# Antibody swaps against archaeal translation initiation factor 1A

The target is translation initiation factor 1A from Archaea: MVMPGDGQLFGKVIKLVGGDNIIVKCTDGKVRTCRIRGKIKRRMWIRDNDLVLIAPWDFQSDKADIIWRYIAAHAEKIKQDGHLTGLEV

The starting antibody Fv, numbered sequentially along each chain, is: VH: EVQLQQSGAELVKPGASVKLSCTASGFSLEYDTVHWVKQRPEQGLEWIGRISTYFGSTKYDPKFQGKATITADTSSNSAYLQLSSLTSEDTAVYYCSRMVVMSDDDYWGQGTLVTVSA VL: DIQMTQSPSSLSASLGGKVTITCKASQDIYKYLAWYQHKPGKGPRLLIHYASTLQPGIPSRFSGSGSGRDYSFSISNLEPEDIATYYCLQGRLDLTFGGGTKLEIK

Co-folded model of the target and the binder:
């Protein structure tokens, strides 16, 4: 199960918007405009309420890449372990 | 600049209801969570509940189930706390807040005093 | 449901001294804990987030530590402006405030 590295955060998808942009609420309380990282874009279907792993952009912290999408079983375990506090509140 | 502006003080009778407002500026409630907190001098701070408009969910502390109703209106960028069947125990200052335990983003309204008096 | 037990409920200390306040959670909260200062007539003020990280502009004489269920908050070199009530807030499962600690300076 992929976990956040340095500078990476969990996020929950709010909605998909135009221009391949995805609005994500992140565990630090910020809402970011995200795009799926290029090479993984073809293998990843993102839907509302999916748990994702995001990497904020340097110097544009309101934007990020989505680098992973969690299946429901892994998302539930991450929640139960207490790592989604900023998303539940 | 980020601000949460709350409605003015209320003097109400037992048994009545009151609806408090909290209007955000500098950020949008469409993608954010608003919390409500009760403050009484002897009982300290109590979390009432929160509304998350982007996920369509509301949660309450069990002590406030049936007492409090939290709603939001994204077109006016406002959240609301309705308190029903008021008693003297509802006399308090009520705060709305954008709280995040994981980061430095933390904003509170100025508080609304509700006084329940016969 | 996570309960927070904050101790002590009140403190009296001398200027220049040090005080320590503790919060114990009913279960592991993974450092998802904040410390607040509350003065009459003002809204609560966030001092520390994520158990130990100081808010911008908060003096370094304020500190927080802890993990698991057990967390501590300290103020060193006490000043008159520190007269307030202090609260912990857990953020793992919903939000729960501790009972508060009223600090007086004699």
């Amino acid at each position: 199960m992929v976990m956040p590295g340095d500078g990476q955060l969990f996020g929950k998808v709010i909605k998909l918007v135009g221009g391949d942009n995805i609005i994500v609420k992140c565990t630090d309380g910020k809402v970011r405009t995200c795009r799926i990282r290029g090479k993984i874009k073809r293998r990843m279907w993102i839907r509302d309420n999916d748990l994702v792993l995001i990497a904020p952009w340097d110097f544009q912290s309101d934007k990020a890449d989505i680098i992973w999408r969690y299946i429901a079983a892994h998302a539930e375990k991450i929640k139960q372990d207490g790592h989604l506090t900023g998303l539940e509140v | 600049e980020v601000q949460l502006q709350q409605s003015g003080a209320e003097l109400v009778k037992p048994g009545a209801s009151v609806k408090l407002s909290c209007t955000a500026s500098g950020f949008s409630l469409e993608y954010d969570t608003v919390h409500w907190v009760k403050q009484r001098p002897e009982q300290g701070l109590e979390w009432i509940g929160r509304i998350s408009t982007y996920f369509g969910s509301t949660k309450y502390d069990p002590k406030f189930q049936g007492k409090a109703t939290i709603t939001a209106d994204t077109s006016s960028n406002s959240a609301y706390l309705q308190l029903s069947s008021l008693t003297s125990e509802d006399t308090a200052v009520y705060y709305c807040s954008r709280m995040v335990v994981m980061s430095d983003d933390d904003y509170w309204g100025q508080g609304t005093l509700v006084t329940v008096s016969a | 449901d996570i309960q927070m037990t904050q101790s002590p409920s009140s403190l009296s200390a001398s200027l220049g001294g040090k005080v320590t306040i503790t919060c114990k959670a009913s279960q592991d909260i993974y450092k998802y804990l904040a410390w607040y200062q509350h003065k009459p007539g003002k809204g609560p003020r966030l001092l520390i987030h994520y158990a130990s990280t100081l808010q911008p502009g908060i003096p370094s004489r304020f500190s927080g530590s802890g993990s698991g269920r057990d967390y501590s908050f300290s103020i060193s070199n006490l000043e008159p402006e520190d007269i307030a009530t202090y609260y912990c807030l857990q953020g793992r499962l919903d939000l729960t405030f501790g009972g508060g600690t009223k600090l007086e300076i004699k």

Every structure and outcome here comes from computational prediction, and no binding was measured.

## VL Arg92 to Gln

VL Arg92, in CDR-L3, rests against the target's Gly82. Will a swap to Gln let the binder engage more strongly?

No, less strongly, the prediction says. The mutant cannot be placed reliably, so any explanation is tentative. Gln may lack the reach or charge that suits this spot beside the target's Asp81.

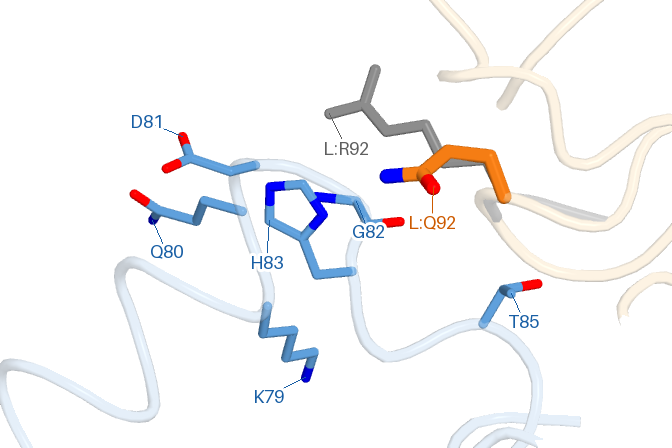
VL Arg92 to Gln, overlaid on the parent's pose near target Asp81 and Gly82, with the old side chain gray, the new orange and target residues blue. In every panel, a dashed line is a polar contact in that particular model; a bond that most other predictions lack is treated as absent in the text.

## VL Tyr32 to Phe and VL Arg92 to Trp

VL Tyr32, in CDR-L1, packs and hydrogen-bonds with the target's His83, while VL Arg92 touches Gly82. With Phe and Trp in their places, does the mutant hold on more tightly?

Seemingly not; its predicted grip loosens, and its position is uncertain. Phe removes a hydroxyl and Trp replaces a flexible cation with a bulky ring, but their effects cannot be separated.

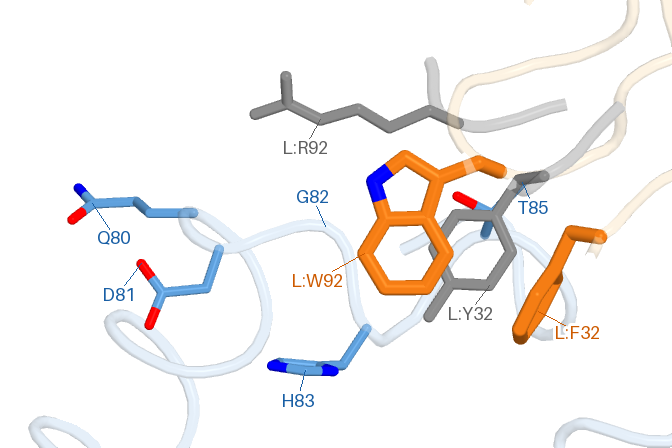
VL Tyr32 to Phe and Arg92 to Trp, near target Gly82 and His83.

## VL Tyr32 to Asn

Does swapping only VL Tyr32, the partner of the target's His83, for Asn improve, impair or maintain binding?

It likely impairs it, and no dependable pose emerges. Asn can hydrogen-bond, but it may be too short to replace a ring that both packs and presents a hydroxyl.

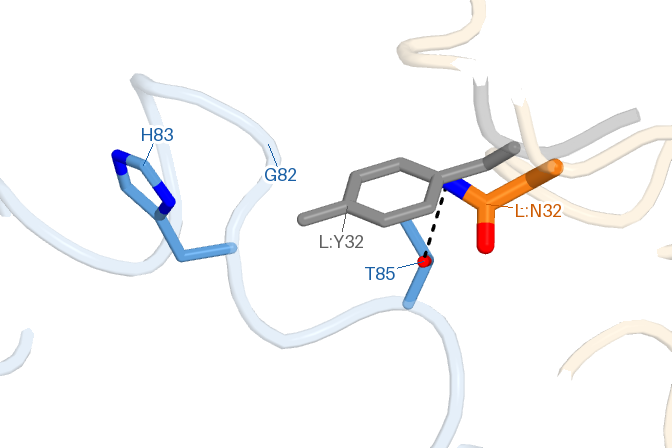
VL Tyr32 to Asn, near target His83 and Thr85.

## VH Thr33 to Lys and VL Tyr30 to Gln

VH Thr33, in CDR-H1, contacts the target's last residue, Val89, and VL Tyr30 grazes its Asp81. True or false: with Lys and Gln respectively, the mutant binds less tightly than the parent sequence?

True, as modelled. With two swaps and no trustworthy placement, the cause stays open.

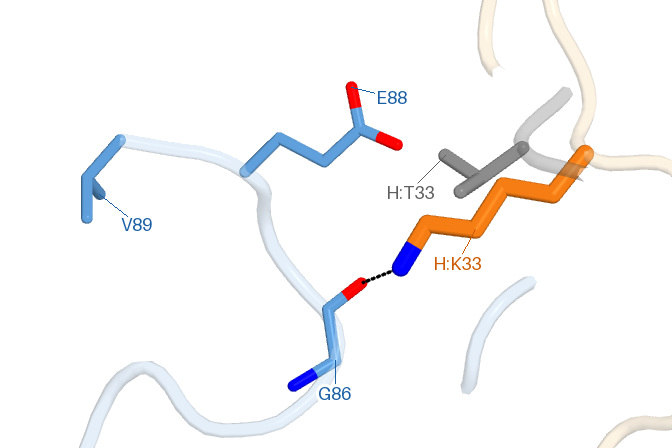
VH Thr33 to Lys, near target Glu88 and Val89.

## VH Phe55 to Asp

VH Phe55, in CDR-H2, lies across the target's strand residues Lys12, Ile14 and Lys25. Does a swap to Asp strengthen the hold?

No, predicted binding weakens and the pose becomes doubtful. Despite the lysines' charge, this patch probably favors a ring that covers their hydrocarbon stems and Ile14.

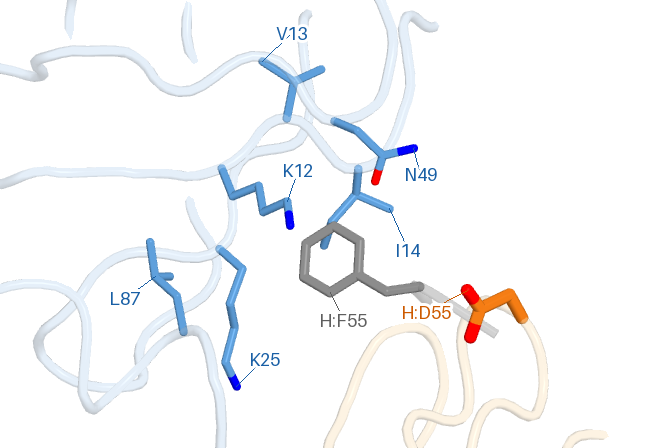
VH Phe55 to Asp, overlaid on the parent's pose near target Lys12, Ile14 and Lys25.

## VH Thr33 to Tyr

VH Thr33 sits against the target's Val89. Does a swap to Tyr compromise binding?

Yes, the prediction suggests so, and it offers no firm pose. Tyr, like Lys earlier, may be too large here.

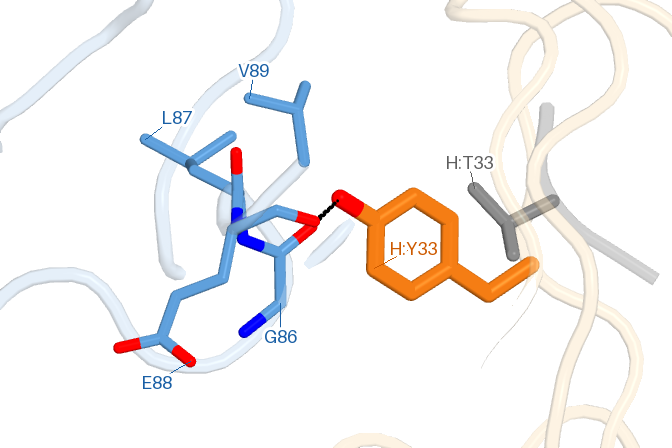
VH Thr33 to Tyr, near target Glu88 and Val89.

## VH Met102 to Lys

VH Met102, in CDR-H3, only brushes the target's loop at Thr27 and Asp28. Will Lys let the binder engage more strongly?

No, weaker engagement is expected. Pairing with Asp28 looks plausible, but the mutant has no reliable pose, and Met's faint contacts do not explain the loss.

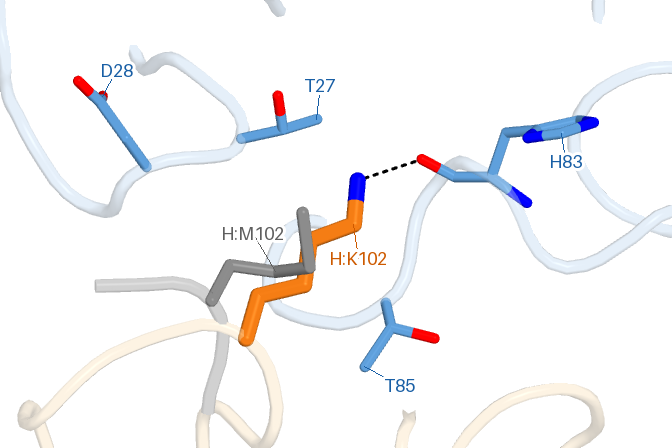
VH Met102 to Lys, near target Thr27 and Asp28.

## VH Tyr31 to Gln

VH Tyr31, in CDR-H1, leans on the target's Ile14 and Val31 and hydrogen-bonds to Lys15. Does the Gln mutant hold on more tightly?

Seemingly not; the modelled grip loosens and the placement is unsure. Polar Gln probably covers these hydrophobic residues less well.

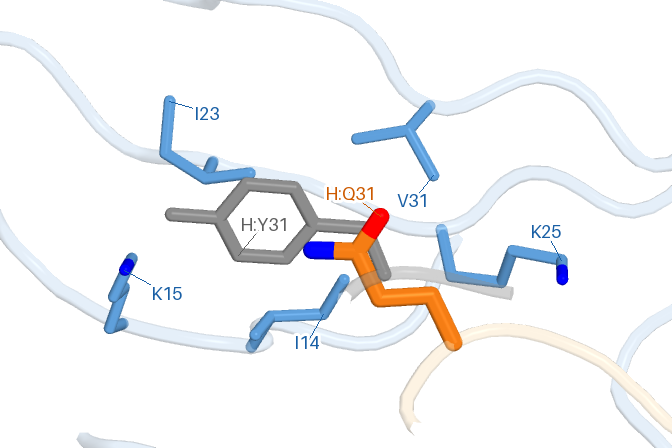
VH Tyr31 to Gln, near target Ile14, Lys15 and Val31.

## VH Arg50 to Tyr and VL Tyr32 to Thr

VH Arg50, in CDR-H2, touches the target's Glu88 and Val89 and hydrogen-bonds to the Glu88 backbone. VL Tyr32 holds the target's His83. Do swaps to Tyr and Thr respectively improve, impair or maintain binding?

They likely impair it, leaving no convincing pose. Every swap of VL Tyr32 so far accompanies a loss, so this says little about VH Tyr50 itself.

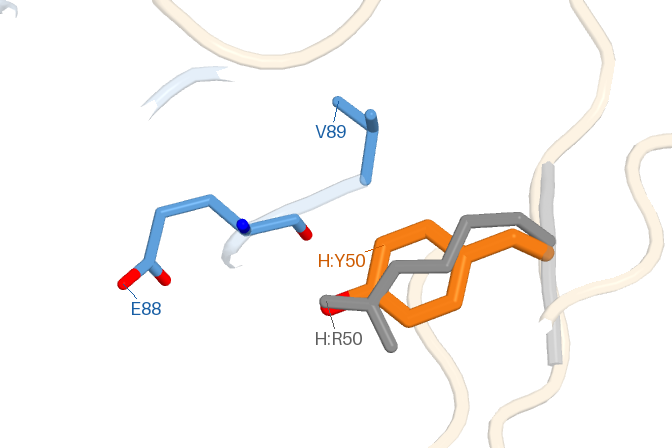
VH Arg50 to Tyr, overlaid on the parent's pose near target Glu88 and Val89.

## VL Leu93 to Phe

VL Leu93, in CDR-L3, has no lasting contact with the target. True or false: the Phe mutant binds less tightly than the parent sequence?

False; it is predicted to bind far more tightly. The ring settles on the target's Asp81 and Gly82, where a helix gives way to a loop. Glycine leaves the backbone exposed, which probably suits a flat aromatic face. The gain comes even though VH Arg50 loses its hydrogen bond to Glu88. This mutant becomes the parent sequence.

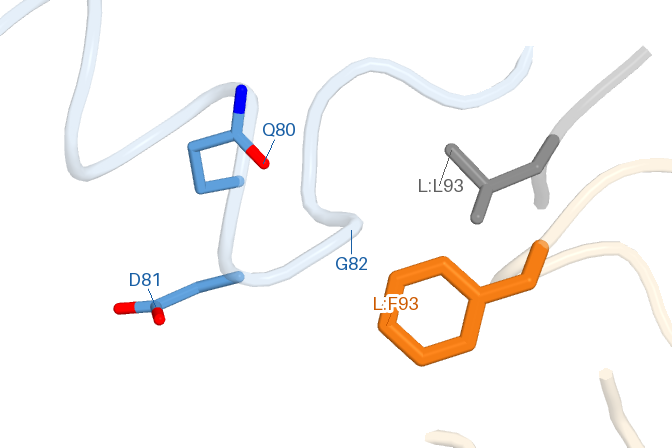
VL Leu93 to Phe, near target Asp81 and Gly82.

## VH Thr33 to Val

In the new parent, VH Thr33 hydrogen-bonds to the target's Lys25 and Glu88 and packs against Glu88. Does Val strengthen the hold?

No, predicted binding stays roughly where it was, and the swap is not kept. Val retains the packing without the hydrogen bonds, and VH Tyr31 loses its bond to the target's Lys15. Compact shape seems to matter more here than the hydroxyl.

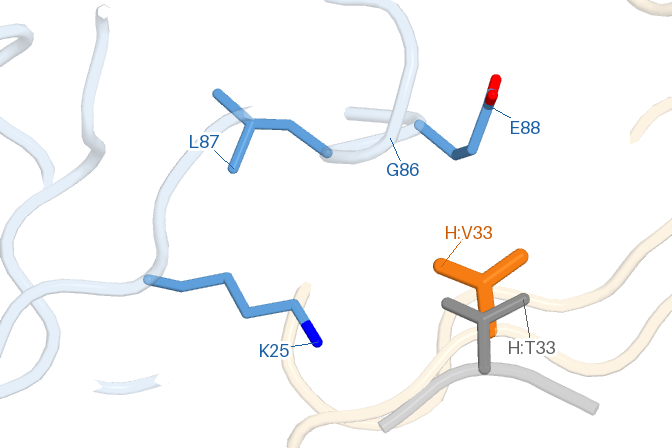
VH Thr33 to Val, near target Lys25 and Glu88.

## VH Tyr31 to Leu

VH Tyr31 now touches the target's Ile14, hydrogen-bonds to Lys15 and bonds through its backbone to Lys25. Does Leu compromise binding?

Yes, as computed, so the parent stays. Leu contacts Ile14 and Val31 and keeps the backbone bond, but cannot bond to Lys15. Elsewhere, VL Arg92 gains a backbone bond to the target's Thr85, while VL Tyr32 loses touch with it. The missing Lys15 bond may contribute, though the previous mutant tolerates that loss.

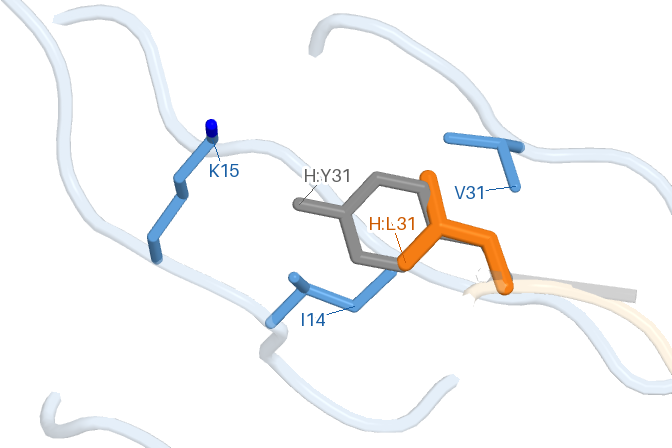
VH Tyr31 to Leu, near target Ile14, Lys15 and Val31.

## VH Tyr31 to Leu and VH Thr33 to Val

VH Tyr31 engages the target's Ile14, Lys15 and Lys25, and VH Thr33 engages Lys25 and Glu88. Will Leu and Val together let the binder engage more strongly?

No, about as strongly in the prediction, and neither is adopted. VH Leu31 touches the target's Val31 and keeps its backbone bond, VH Val33 meets Glu88, and VH Phe55 leaves Lys25. These contacts do not explain why Val offsets the cost of Leu.

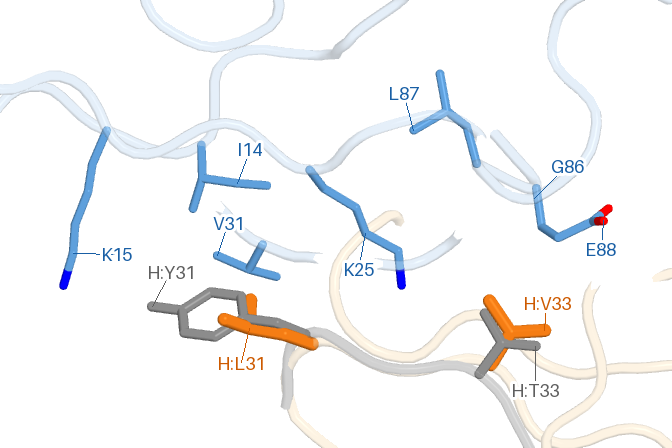
VH Tyr31 to Leu and Thr33 to Val, near target Lys25, Val31 and Glu88.

## VH Asp32 to Tyr

VH Asp32, in CDR-H1, forms a salt bridge with the target's Lys25 in the starting design but now only skims Lys25 and Gly29. Does the Tyr mutant hold on more tightly?

Seemingly not; its predicted grip loosens. Tyr reaches the target's Val31, VH Arg50 regains its bond to Glu88, and the light chain's Thr85 contacts shift as in the Leu31 single mutant. A negative charge near Lys25 may be worth more than the added packing.

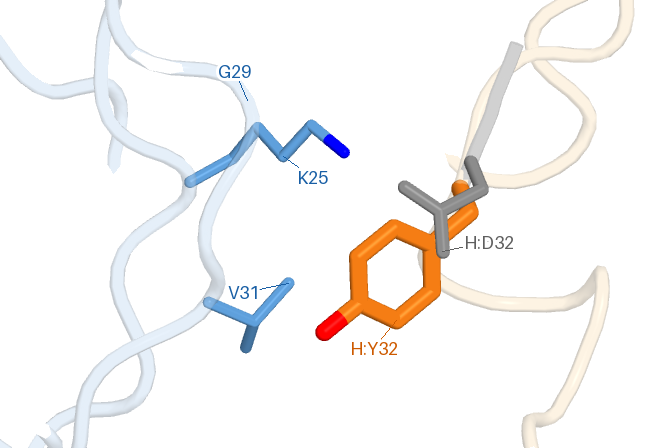
VH Asp32 to Tyr, near target Lys25, Gly29 and Val31.

## VH Tyr31 to Leu and VH Arg50 to Ala

VH Tyr31 meets the target's Ile14, Lys15 and Lys25, while VH Arg50 now only rests on Glu88. Do Leu and Ala respectively improve, impair or maintain binding?

They likely improve it, and both enter the parent sequence. Leu keeps the Ile14 contact and the backbone bond to Lys25, while Ala touches the target's Val89.

The contacts along the target's tail rearrange. VH Ser52 hydrogen-bonds to the Val89 backbone, VH Lys59 packs against Val89, and VH Phe55 trades Val89 for Leu87. VH Thr33 stops packing on Glu88, and VL Tyr32 on Thr85. Since Leu alone is unfavorable, Ala appears to supply the gain in this background, perhaps by making room for the tail.

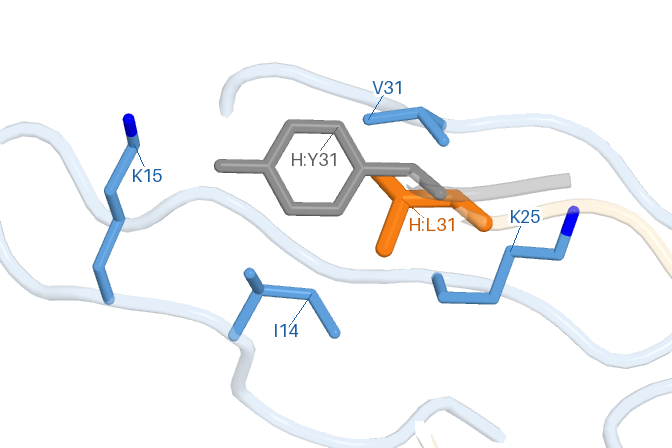
VH Tyr31 to Leu, near target Ile14, Lys15 and Lys25.

## VL Leu95 to Tyr

VL Leu95, in CDR-L3, makes no consistent target contact. True or false: the Tyr mutant binds less tightly than the parent sequence?

False; tighter binding is predicted, and Tyr is carried forward. The longer side chain reaches the target's Thr85, probably filling space beside the tail that Leu leaves empty.

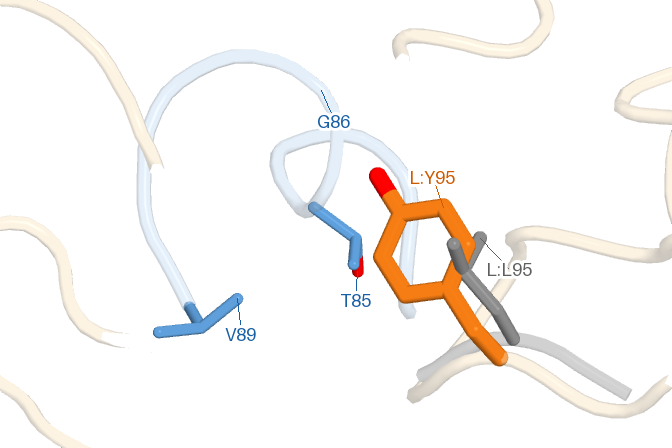
VL Leu95 to Tyr, near target Thr85, Gly86 and Val89.

## VH Ser57 to Met

VH Ser57, in CDR-H2, nestles against the target's Val89. Does Met strengthen the hold?

No, predicted binding gets far weaker. Met touches Glu88 instead, and VH Ser52 loses both its Glu88 contact and its bond to the Val89 backbone. The extra bulk probably displaces the tip of the tail.

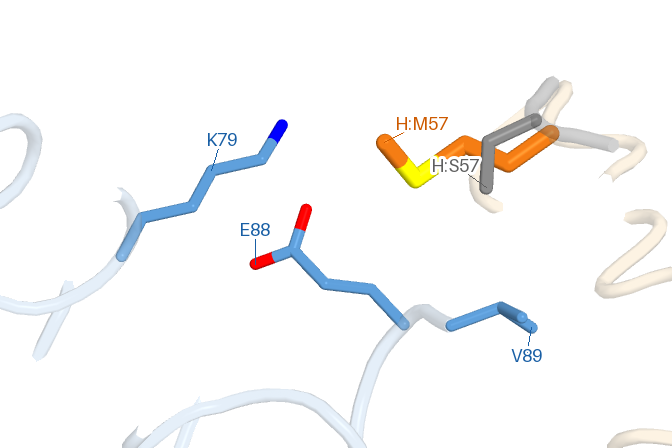
VH Ser57 to Met, near target Glu88 and Val89.

## The resulting design and what the target favors

The best design combines VH Tyr31 to Leu, VH Arg50 to Ala, VL Leu93 to Phe and VL Leu95 to Tyr. It has a confidently modelled interface and is predicted to bind far better than the start.

Its sequence is: VH: EVQLQQSGAELVKPGASVKLSCTASGFSLELDTVHWVKQRPEQGLEWIGAISTYFGSTKYDPKFQGKATITADTSSNSAYLQLSSLTSEDTAVYYCSRMVVMSDDDYWGQGTLVTVSA VL: DIQMTQSPSSLSASLGGKVTITCKASQDIYKYLAWYQHKPGKGPRLLIHYASTLQPGIPSRFSGSGSGRDYSFSISNLEPEDIATYYCLQGRFDYTFGGGTKLEIK

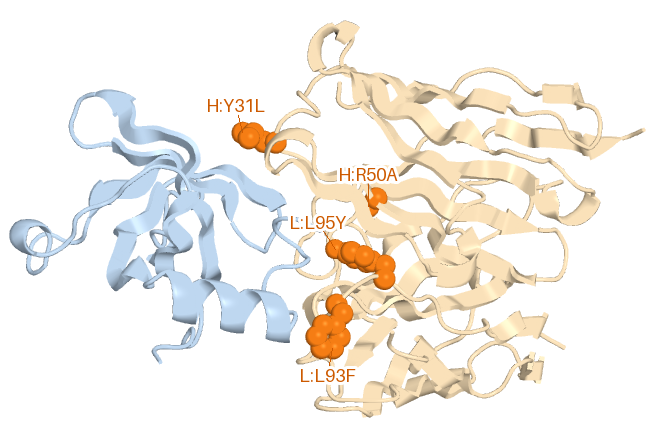
The final complex, with the target pale blue, the binder pale orange and changed side chains as orange spheres.

The predictions favor aromatic side chains along the target's Asp81 to Thr85 stretch: VL Phe93 on Asp81 and Gly82, VL Tyr32 on His83 and VL Tyr95 on Thr85. They also favor keeping VL Arg92, which finally hydrogen-bonds to the Asp81 backbone.

Around the target's Glu88 and Val89, they favor small residues: Ala at VH 50, Ser at VH 52 and 57, and Thr or Val at VH 33. On the strands, they favor VH Phe55 over Lys12, Ile14 and Lys25, and VH Asp32 in a salt bridge with Lys25. VH 31 suits Tyr or, depending on other swaps, Leu against Ile14.

They argue against bulk at VH 33 or 57, a positive charge at VH 102, and replacing the contacting rings at VH 31, VH 55 or VL 32 with smaller polar side chains.